# Antibody substitutions at the surface of a DUF2267 protein

The binder covered a helix and its neighboring loops on the DUF2267 domain-containing protein from Siculibacillus lacustris, a surface that mixes acidic side chains with small alanines. All structures and effects described here came from computation, and none from an assay.

Target sequence: MTLPRDYVRAFQDFEQFLGDLKDSTLLATHNVAYAETRAVLHVFRRRLTAEQGLAFATVLPPLLRALFVEDWPIGAPVARFGDPDDLAAEVAAEREPHNVAPSSAIADVAATLRRHVDRVALDQVLAALPDGARAYWRA

Starting antibody Fv: VH: QVQLVQSGAELKKPGSSVKVSCKASGYIISNYITNWVKQAPGQGLEWIGRIFALKDSIHYNQDFKDKATLTVDKSTNTAYMELSSLRSEDTAVYYCARTLPADMHDWGQGTLVTVSS VL: DIQMTQSPSTLSASVGDRVTITCKASENIDNYLSWYQQKPGKAPKLLIYGASTLHTGVPSRFSGSGSGTDFTLTISSLQPDDFATYYCGQSKSVLRTFGQGTKVEVK

A model of the two together, with the target as the first chain:
């Protein structure tokens, strides 16, 4: 089976991201790393309008971008950033009731993201987003 | 279905202590922030404090930091508030409430604690 | 601590009236303001969060407005079920605080 080169590269980049997150934080599996990444991305996107979310998505690798926009309820009220405990609790709630996210989940994903994206581009996009966006992604 | 069920009414003497329970169903209590709120007879709502067991984070209203102790038992999915050195002014209904995302979204039914000699 | 001041403390109204309750914060709380309804013998119930967003299942006759320090809850046409006590609460600070409450009672 032959796939377009861009899709092969996108899959490899995604696997490298999840592997890095898993290995650097001693998570048990790629599935746990995937669920944690999804939760951190989706909690963040609730603080953005659709236009702001698309601006942020431009710096993401292709499959992280797909994950970021997955199941987005466009038109839902935009949330404000809470304190770090409020954000951590919201990330934990995105996991199923039987799974517990690490208390460091946001920082772990942020550190991993900064190793896998153009950091200058990321910081430029975050500067144009609501207050709290830069702090969310600070490793 | 998300639900918070609190322990029953308590009649206590001054100087004693009481431990009020708040059992969660439909979610894992340690993954959320649980608040405690006091309402004295005929009075408004007064925030006591909150506990986030996932991060071992507890915050108290200054007026309650020597009165209330907040804990969570993960094995029974239950939050607790202990009030010490009870006085007549501690007579109130006490509520637990879950924060979601930043607001007190889900409330327990309340527990009446009566302190009388 | 962020102090929350509601007015009026008590409001007499009839079914069909437009009711307005105000809440003032001692410092800027952006839109971290919620409104709660409480009936006698019952727990408070979330009505509005983020200053203006109706919680699921809340009738559209309820609305909230304001930002910063000055906030308003409005009931456009009071119904019999709306006679209750209303509280504002701020969530800008980890240390939550409530207004002292506004009792809406039958005129």
């Amino acid at each position: 089976m032959t796939l377009p080169r861009d899709y092969v590269r996108a899959f490899q980049d995604f696997e490298q991201f999840l592997g890095d997150l898993k290995d650097s934080t001693l998570l048990a599996t790629h599935n746990v790393a995937y669920a944690e990444t999804r939760a951190v991305l989706h909690v963040f996107r609730r603080r953005l309008t659709a236009e702001q979310g698309l601006a942020f998505a431009t710096v993401l690798p292709p499959l992280l971008r797909a994950l970021f926009v997955e199941d987005w309820p466009i038109g839902a009220p935009v949330a404000r950033f809470g304190d770090p405990d409020d954000l951590a609790a919201e990330v934990a709630a995105e996991r199923e009731p039987h799974n517990v996210a690490p208390s460091s989940a946001i920082a772990d994903v942020a550190a991993t993201l900064r190793r896998h994206v153009d950091r200058v581009a990321l910081d430029q996009v975050l500067a144009a987003l609501p207050d709290g966006a830069r702090a969310y992604w600070r490793a | 279905q998300v639900q918070l069920v609190q322990s029953g009414a308590e009649l206590k003497k001054p100087g004693s202590s009481v431990k009020v329970s708040c059992k969660a169903s439909g979610y894992i209590i340690s993954n959320y922030i649980t608040n405690w709120v006091k309402q004295a007879p005929g009075q408004g709502l007064e925030w006591i404090g909150r506990i986030f067991a996932l991060k071992d984070s507890i915050h108290y209203n200054q007026d309650f930091k020597d009165k209330a102790t907040l804990t969570v038992d993960k094995s029974t999915n239950t939050a607790y508030m202990e009030l010490s050195s009870l006085r007549s002014e501690d007579t109130a209904v006490y509520y637990c409430a879950r924060t979601l995302p930043a607001d007190m979204h889900d409330w327990g039914q309340g527990t009446l604690v009566t302190v009388s000699s | 601590d962020i102090q929350m001041t509601q007015s009026p403390s008590t409001l007499s109204a009839s079914v069909g009236d437009r009711v307005t309750i105000t809440c003032k914060a001692s410092e800027n709380i952006d839109n971290y303001l919620s409104w709660y309804q409480q009936k006698p013998g019952k727990a408070p119930k979330l009505l509005i969060y983020g200053a203006s967003t109706l919680h699921t299942g809340v009738p559209s006759r309820f609305s909230g407005s304001g930002s910063g320090t000055d906030f308003t809850l409005t009931i456009s046409s009071l119904q019999p079920d709306d006679f209750a006590t209303y509280y504002c609460g701020q969530s800008k600070s980890v240390l939550r605080t409530f207004g002292q409450g506004t009792k809406v009672e039958v005129k």

Antibody residues are marked HC (heavy chain) or LC (light chain) and numbered sequentially along each chain. Each mutant was built on the best design so far, initially the starting Fv.

## HC S57A and LC R96S

HC S57 hydrogen-bonded to target D85, and LC R96 formed a salt bridge with target D86. With alanine and serine in their places, predicted binding deteriorated sharply versus the starting design. The mutant could not be placed reliably on the target. Removing polar partners of these aspartates may have been responsible, though neither substitution was tested alone.

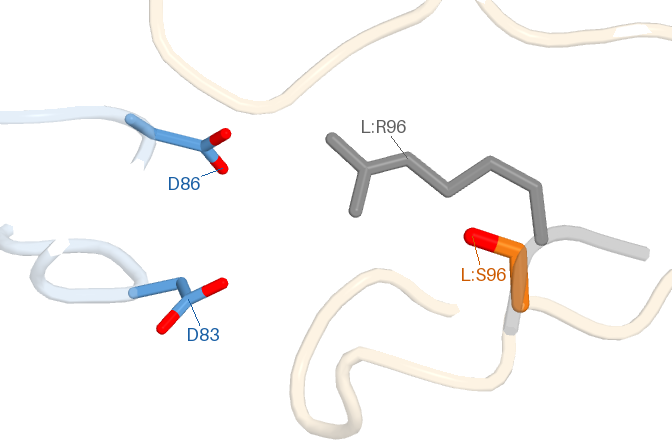
LC R96S beside target D83 and D86, with the old side chain in gray, the new one in orange and target residues in blue. Each close-up shows one of several predicted models, with close polar atoms joined by dashes; the text follows the consensus of the predictions, so the two can differ.

## HC R50Y and LC R96G

HC R50 formed salt bridges with target D83, D85 and D86, while LC R96 also paired with D86. Relative to the starting design, this mutant was predicted to bind far worse. No dependable binding position emerged. Both substitutions removed positive charge facing the aspartate cluster, a plausible shared cause.

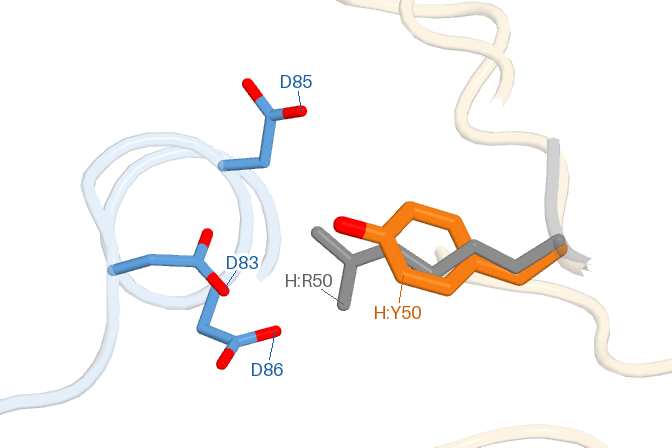
HC R50Y near target D83, D85 and D86, with the mutant laid onto the earlier design's pose.

## HC Y32F and HC L54F

HC Y32 rested against target A93, and HC L54 against target S103. Once both became phenylalanine, the Fv was a much weaker binder in the model. Its placement was too uncertain to read contacts from, so the lost hydroxyl at HC 32 and the added bulk at HC 54 both remained suspects.

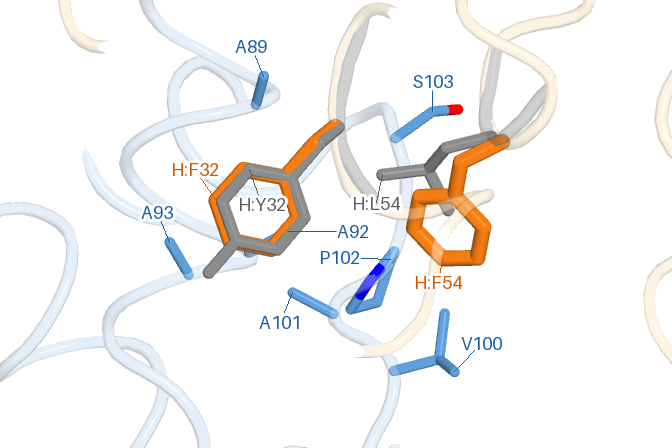
HC L54F and HC Y32F near target A92, A93 and S103, with the mutant laid onto the earlier design's pose.

## HC K55R and HC A102L

HC K55 formed a salt bridge with target D85 and touched target S103; HC A102 only grazed target D86. With arginine and leucine introduced, predicted binding improved over the starting design, and this mutant became the best design so far.

HC R55 kept the bridge, reached target A88 and hydrogen-bonded to the backbone of target S103, although HC R50 lost its bridge to target D85. HC L102 lay against target R80, F81, G82 and D86. Arginine's broader hydrogen-bonding group and leucine's larger surface could each have contributed.

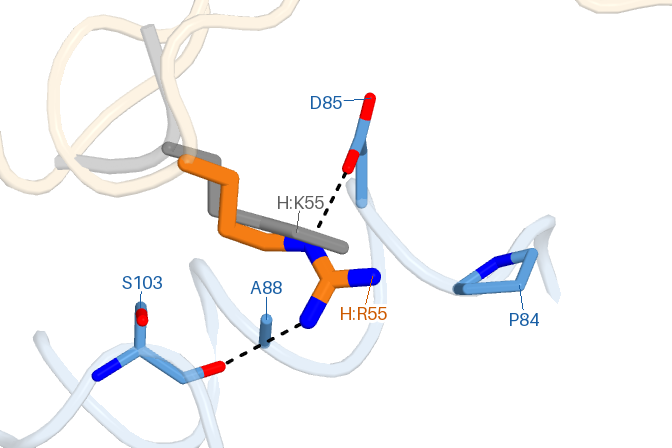
HC K55R with target P84, D85, A88 and S103.

## HC F52W

HC F52 lay across target D85, A88 and A89 on the helix. Relative to the best design so far, the tryptophan mutant was expected to bind far worse. It had no trustworthy pose. The larger indole ring probably did not fit so close to the helix.

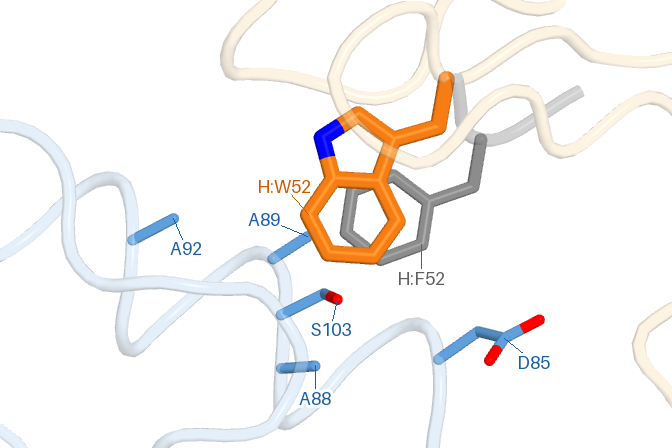
HC F52W near target D85, A88, A89 and A92.

## HC F52L

Leucine next replaced the same phenylalanine over target D85, A88 and A89. The Fv became neither a tighter nor a weaker binder in the prediction, and phenylalanine was retained.

HC L52 touched only target D85, and HC R55 lost some contact with target S103. However, HC L54 reached target A88 and HC R50 regained its bridge to target D85, so neighbors may have compensated for the smaller side chain.

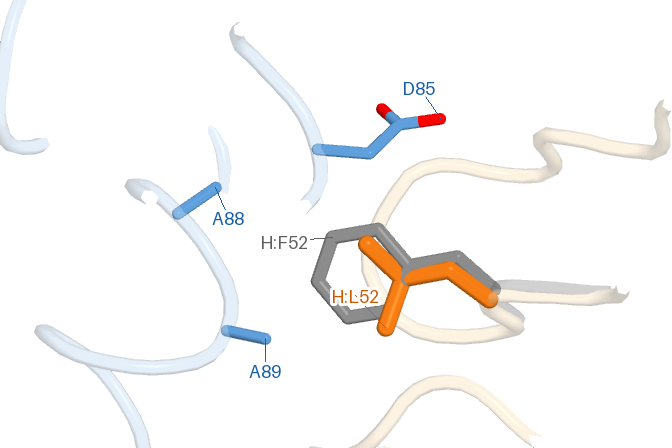
HC F52L with target D85, A88 and A89.

## HC Y32H

In the best design so far, HC Y32 touched target A93 and E96 and hydrogen-bonded to the latter. With histidine there, predicted binding improved greatly, and the substitution was carried forward.

HC H32 kept the A93 contact and the hydrogen bond while pressing less on target E96; HC R55 also lay less closely against target D85. The compact imidazole may have met the glutamate with less crowding, but the contacts alone did not explain so large a gain.

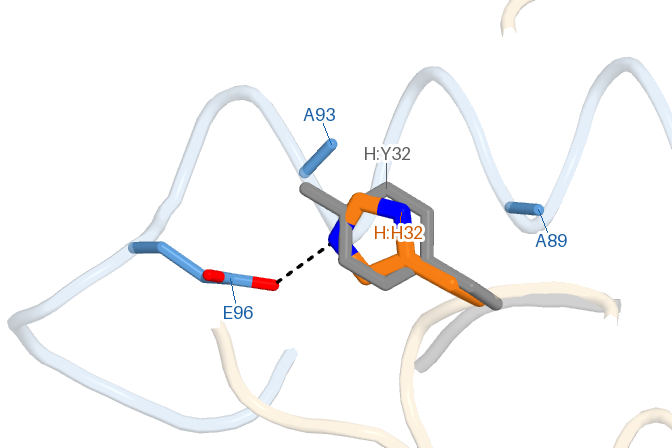
HC Y32H with target A89, A93 and E96.

## HC L100I, HC M104F and LC T53N

HC L100 and HC M104 had no consistent contact with the target, while LC T53 touched target P77. Relative to the best design so far, this mutant was predicted to bind better, and all three substitutions were kept.

HC I100 and HC F104 still made no lasting contact, LC N53 remained against target P77, and LC R96 lost its salt bridge to target D86. These contacts offered no explanation. The HC substitutions might have helped shape CDR-H3, but none was isolated.

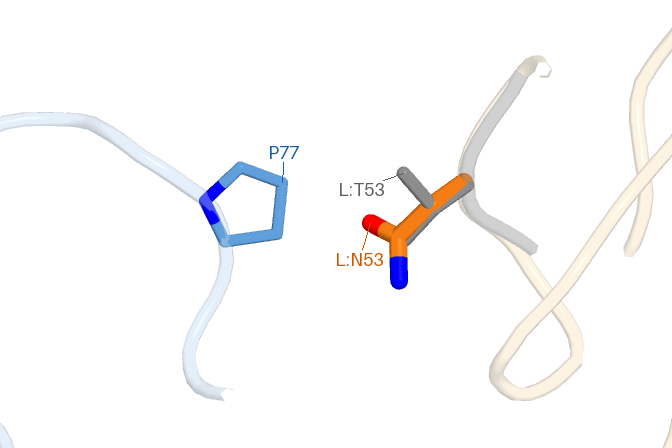
LC T53N beside target P77.

## HC I28N and HC F52Y

HC I28 leaned on target E96, and HC F52 covered target D85, A88 and A89. Once asparagine and tyrosine were introduced, the Fv became a weaker binder by prediction, and the mutant was dropped.

HC N28 hydrogen-bonded to target E96 through its backbone. HC Y52 kept the ring's contacts and added hydrogen bonds to the backbone of target A88 and A89. These bonds may not have repaid the cost of burying polar groups or of losing the isoleucine's contact.

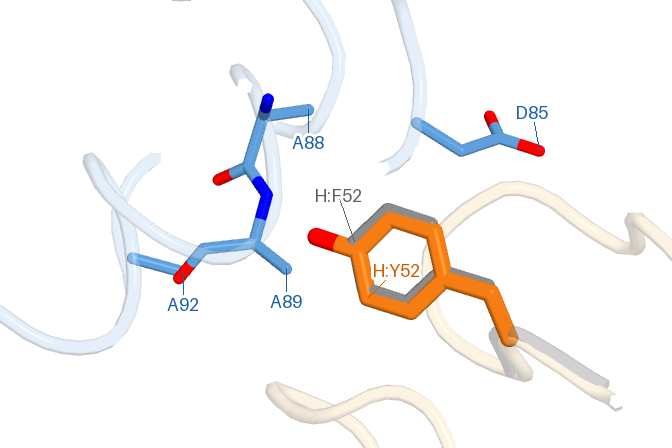
HC F52Y with target D85, A88, A89 and A92.

## HC S57G, HC L102Y and LC Y49E

HC S57 hydrogen-bonded to target D85, HC L102 lay against target R80, G82 and D86, and LC Y49 brushed target P77 and R80. In this mutant, modelled binding deteriorated versus the best design so far.

HC G57 lost the hydrogen bond, and LC E49 made no stable contact. HC Y102 hydrogen-bonded to target R47 and the backbone of target R80, but HC D103 lost its salt bridge to R80 and LC N31 lost contact with it. Rearrangement around that arginine and the missing serine hydroxyl were both possible costs.

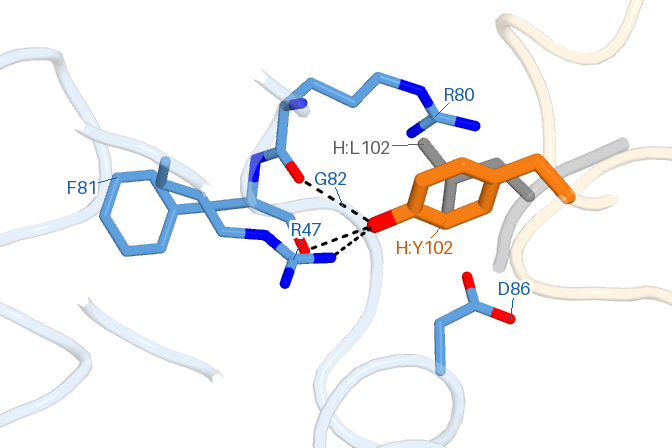
HC L102Y with target R47, R80, G82 and D86.

## HC R55L, LC N31E and LC Y49W

HC R55 bridged to target D85 and contacted target A88 and S103. LC N31 touched target R80, and LC Y49 skimmed target P77 and R80. Relative to the best design so far, the mutant was expected to bind far worse.

HC L55 kept only a contact with target S103. LC E31 scarcely reached target R80 despite its opposite charge, while LC W49 settled against target P77 and R80. Losing the arginine's salt bridge and backbone hydrogen bond was a likely, though unisolated, cause.

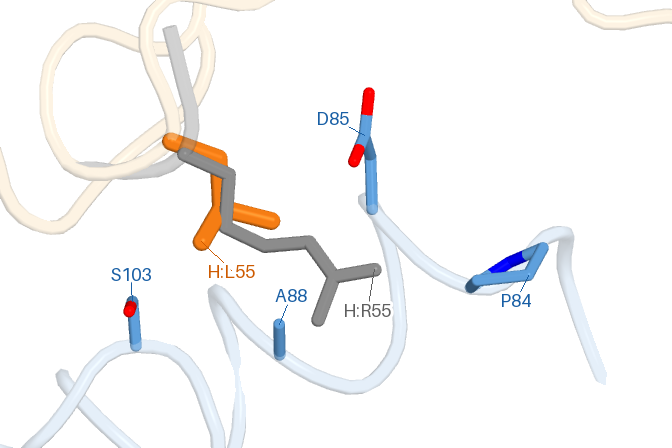
HC R55L with target D85, A88 and S103.

## HC F52Y, HC R55G and HC L102G

HC F52 covered the target helix, HC R55 linked target D85 and S103, and HC L102 sat against target R80, G82 and D86. With these substitutions, the Fv became a much weaker binder in the model.

HC Y52 retained the helix contacts, but both glycines made only glancing ones, and HC L54 left target S103. A restored bridge from HC R50 to target D85 did not rescue the mutant. The glycines probably left gaps and loosened their loops.

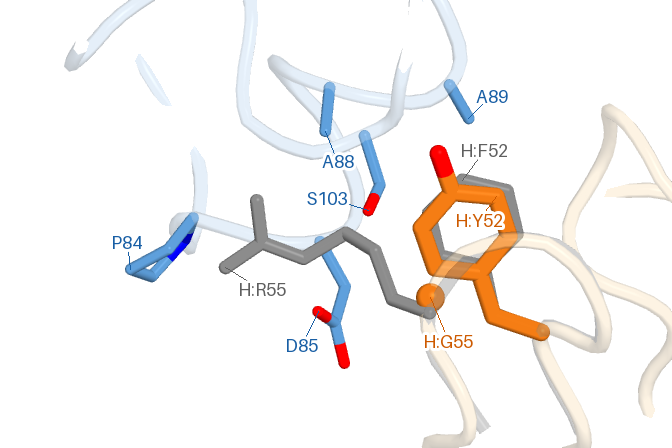
HC F52Y and HC R55G with target D85, A88, A89 and S103.

## HC S57T

HC S57 offered its hydroxyl to target D85. With threonine there, predicted binding held steady versus the best design so far, and serine stayed. HC T57 preserved the hydrogen bond and lay more closely against D85, suggesting that the extra methyl group was tolerated but added little.

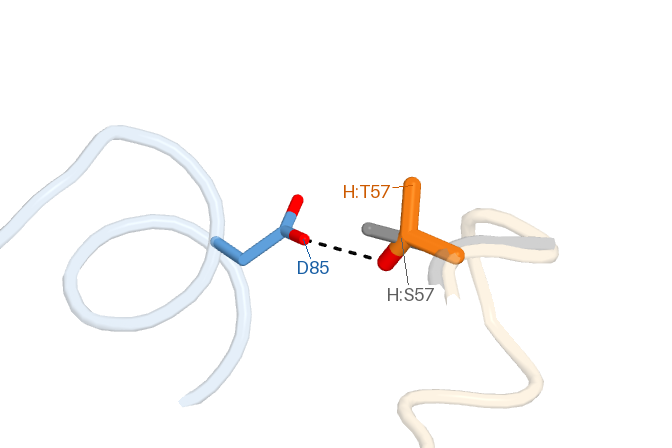
HC S57T beside target D85.

## HC I33L, HC F52V and HC R55H

HC I33 touched target D85, D86 and A89, HC F52 touched target D85, A88 and A89, and HC R55 paired with D85. Relative to the best design so far, this mutant was computed to bind far worse.

HC L33 and HC V52 reached only target D85, HC H55 offered it a hydrogen bond instead of a salt bridge, and HC H32 left target A93. Uncovering the helix alanines at several points may have exceeded what neighbors could offset.

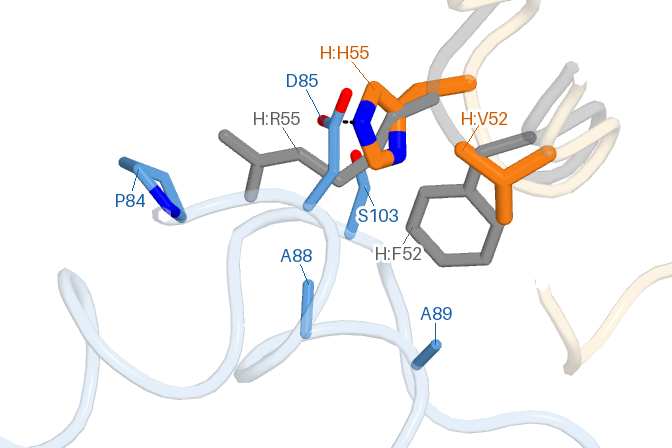
HC R55H and HC F52V with target D85, A88, A89 and S103.

## HC N31H and HC H32Y

HC N31 and HC H32 touched target A92 and A93, respectively, and both hydrogen-bonded to target E96. Once both were replaced, the Fv became a weaker binder by prediction.

Both new residues kept those bonds and pressed against target E96. HC H31 also reached target V100, while HC I28 lost its contact with E96. The result agreed with the earlier preference for histidine over tyrosine at HC 32, though HC N31H may have contributed.

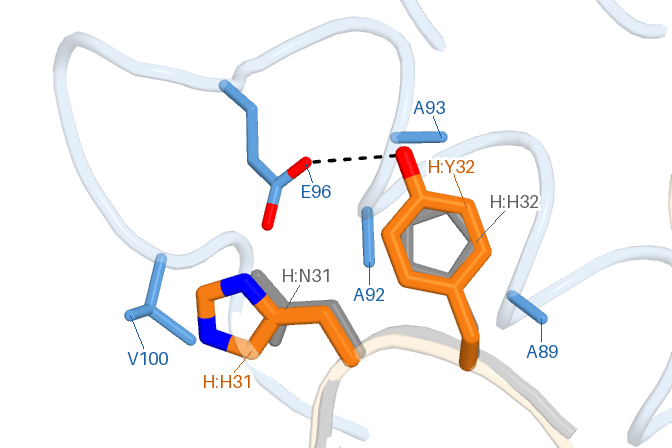
HC N31H and HC H32Y with target A92, A93, E96 and V100.

## HC L54D

HC L54 rested against target S103. With aspartate there, predicted binding deteriorated versus the best design so far. HC D54 only brushed target A92, A101 and S103. It probably sacrificed nonpolar contact while bringing an unpaired negative charge toward an acidic surface.

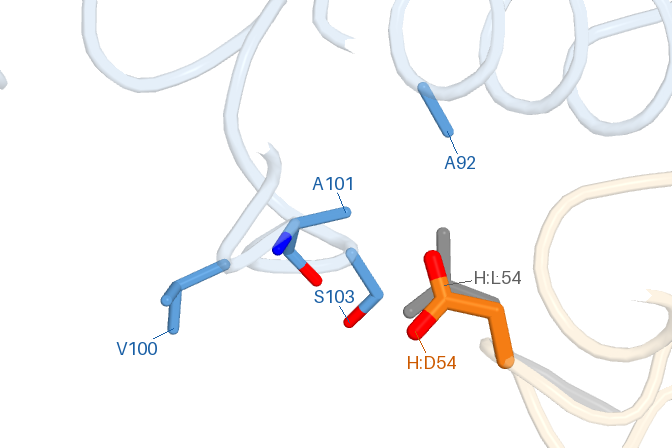
HC L54D near target A92, A101 and S103.

## HC H32F, HC P101A and LC R96S

HC H32 touched target A93 and hydrogen-bonded to target E96. HC P101 grazed target R47, D86 and E90, and LC R96 grazed target D86. Relative to the best design so far, the mutant was predicted to bind far worse.

HC F32 touched target A93 and P97 but could not hydrogen-bond to E96, and HC I28 shifted toward target P97 and V100. HC A101 and LC S96 had no persistent contacts. The lost hydrogen bond may have mattered, as may the loss of proline's rigidity or arginine's charge.

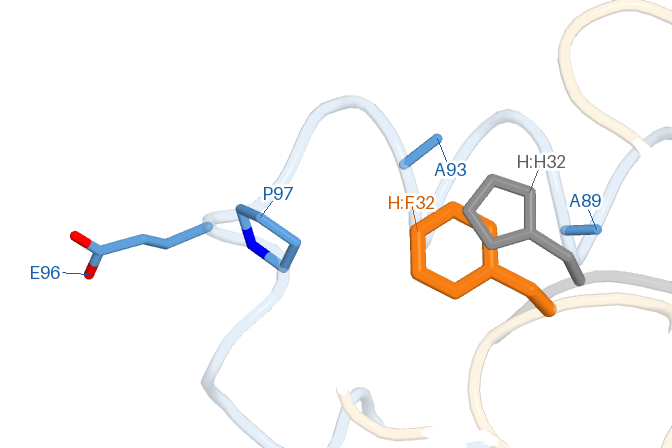
HC H32F with target A93, E96 and P97.

## What the predictions favored at this target

The best design overall carried HC Y32H, K55R, L100I, A102L and M104F, together with LC T53N. It had a confidently modelled interface and was predicted to bind far better than the starting Fv.

Final sequence: VH: QVQLVQSGAELKKPGSSVKVSCKASGYIISNHITNWVKQAPGQGLEWIGRIFALRDSIHYNQDFKDKATLTVDKSTNTAYMELSSLRSEDTAVYYCARTIPLDFHDWGQGTLVTVSS VL: DIQMTQSPSTLSASVGDRVTITCKASENIDNYLSWYQQKPGKAPKLLIYGASNLHTGVPSRFSGSGSGTDFTLTISSLQPDDFATYYCGQSKSVLRTFGQGTKVEVK

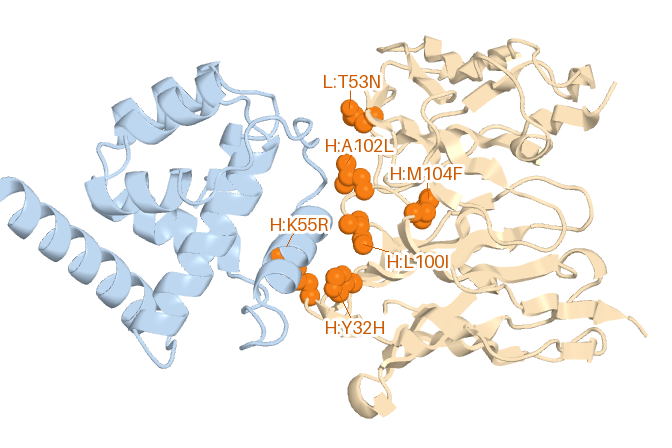
The whole final complex, with the target in pale blue, the binder in pale orange and side chains that differ from the start as orange spheres.

The predictions favored positive charge and hydrogen-bond donors facing target D83, D85 and D86: arginine at HC 50 and HC 55, and serine or threonine at HC 57. Beside target A93 and E96, the clearest single-substitution preference was histidine at HC 32, flanked by HC N31 and HC I28.

The helix around target A88 and A89 suited moderately sized nonpolar side chains, with isoleucine at HC 33 and phenylalanine or leucine at HC 52. HC L54 covered target S103. The target loop from R80 to D83 was held by HC L102, a salt bridge from HC D103, and LC N31, Y32 and V94.

Single substitutions argued against tryptophan at HC 52 and aspartate at HC 54. Combined substitutions suggested, less firmly, avoiding phenylalanine at HC 32, glycine or tyrosine at HC 102, and loss of the arginines facing the aspartates. Added hydrogen bonds did not by themselves ensure tighter predicted binding.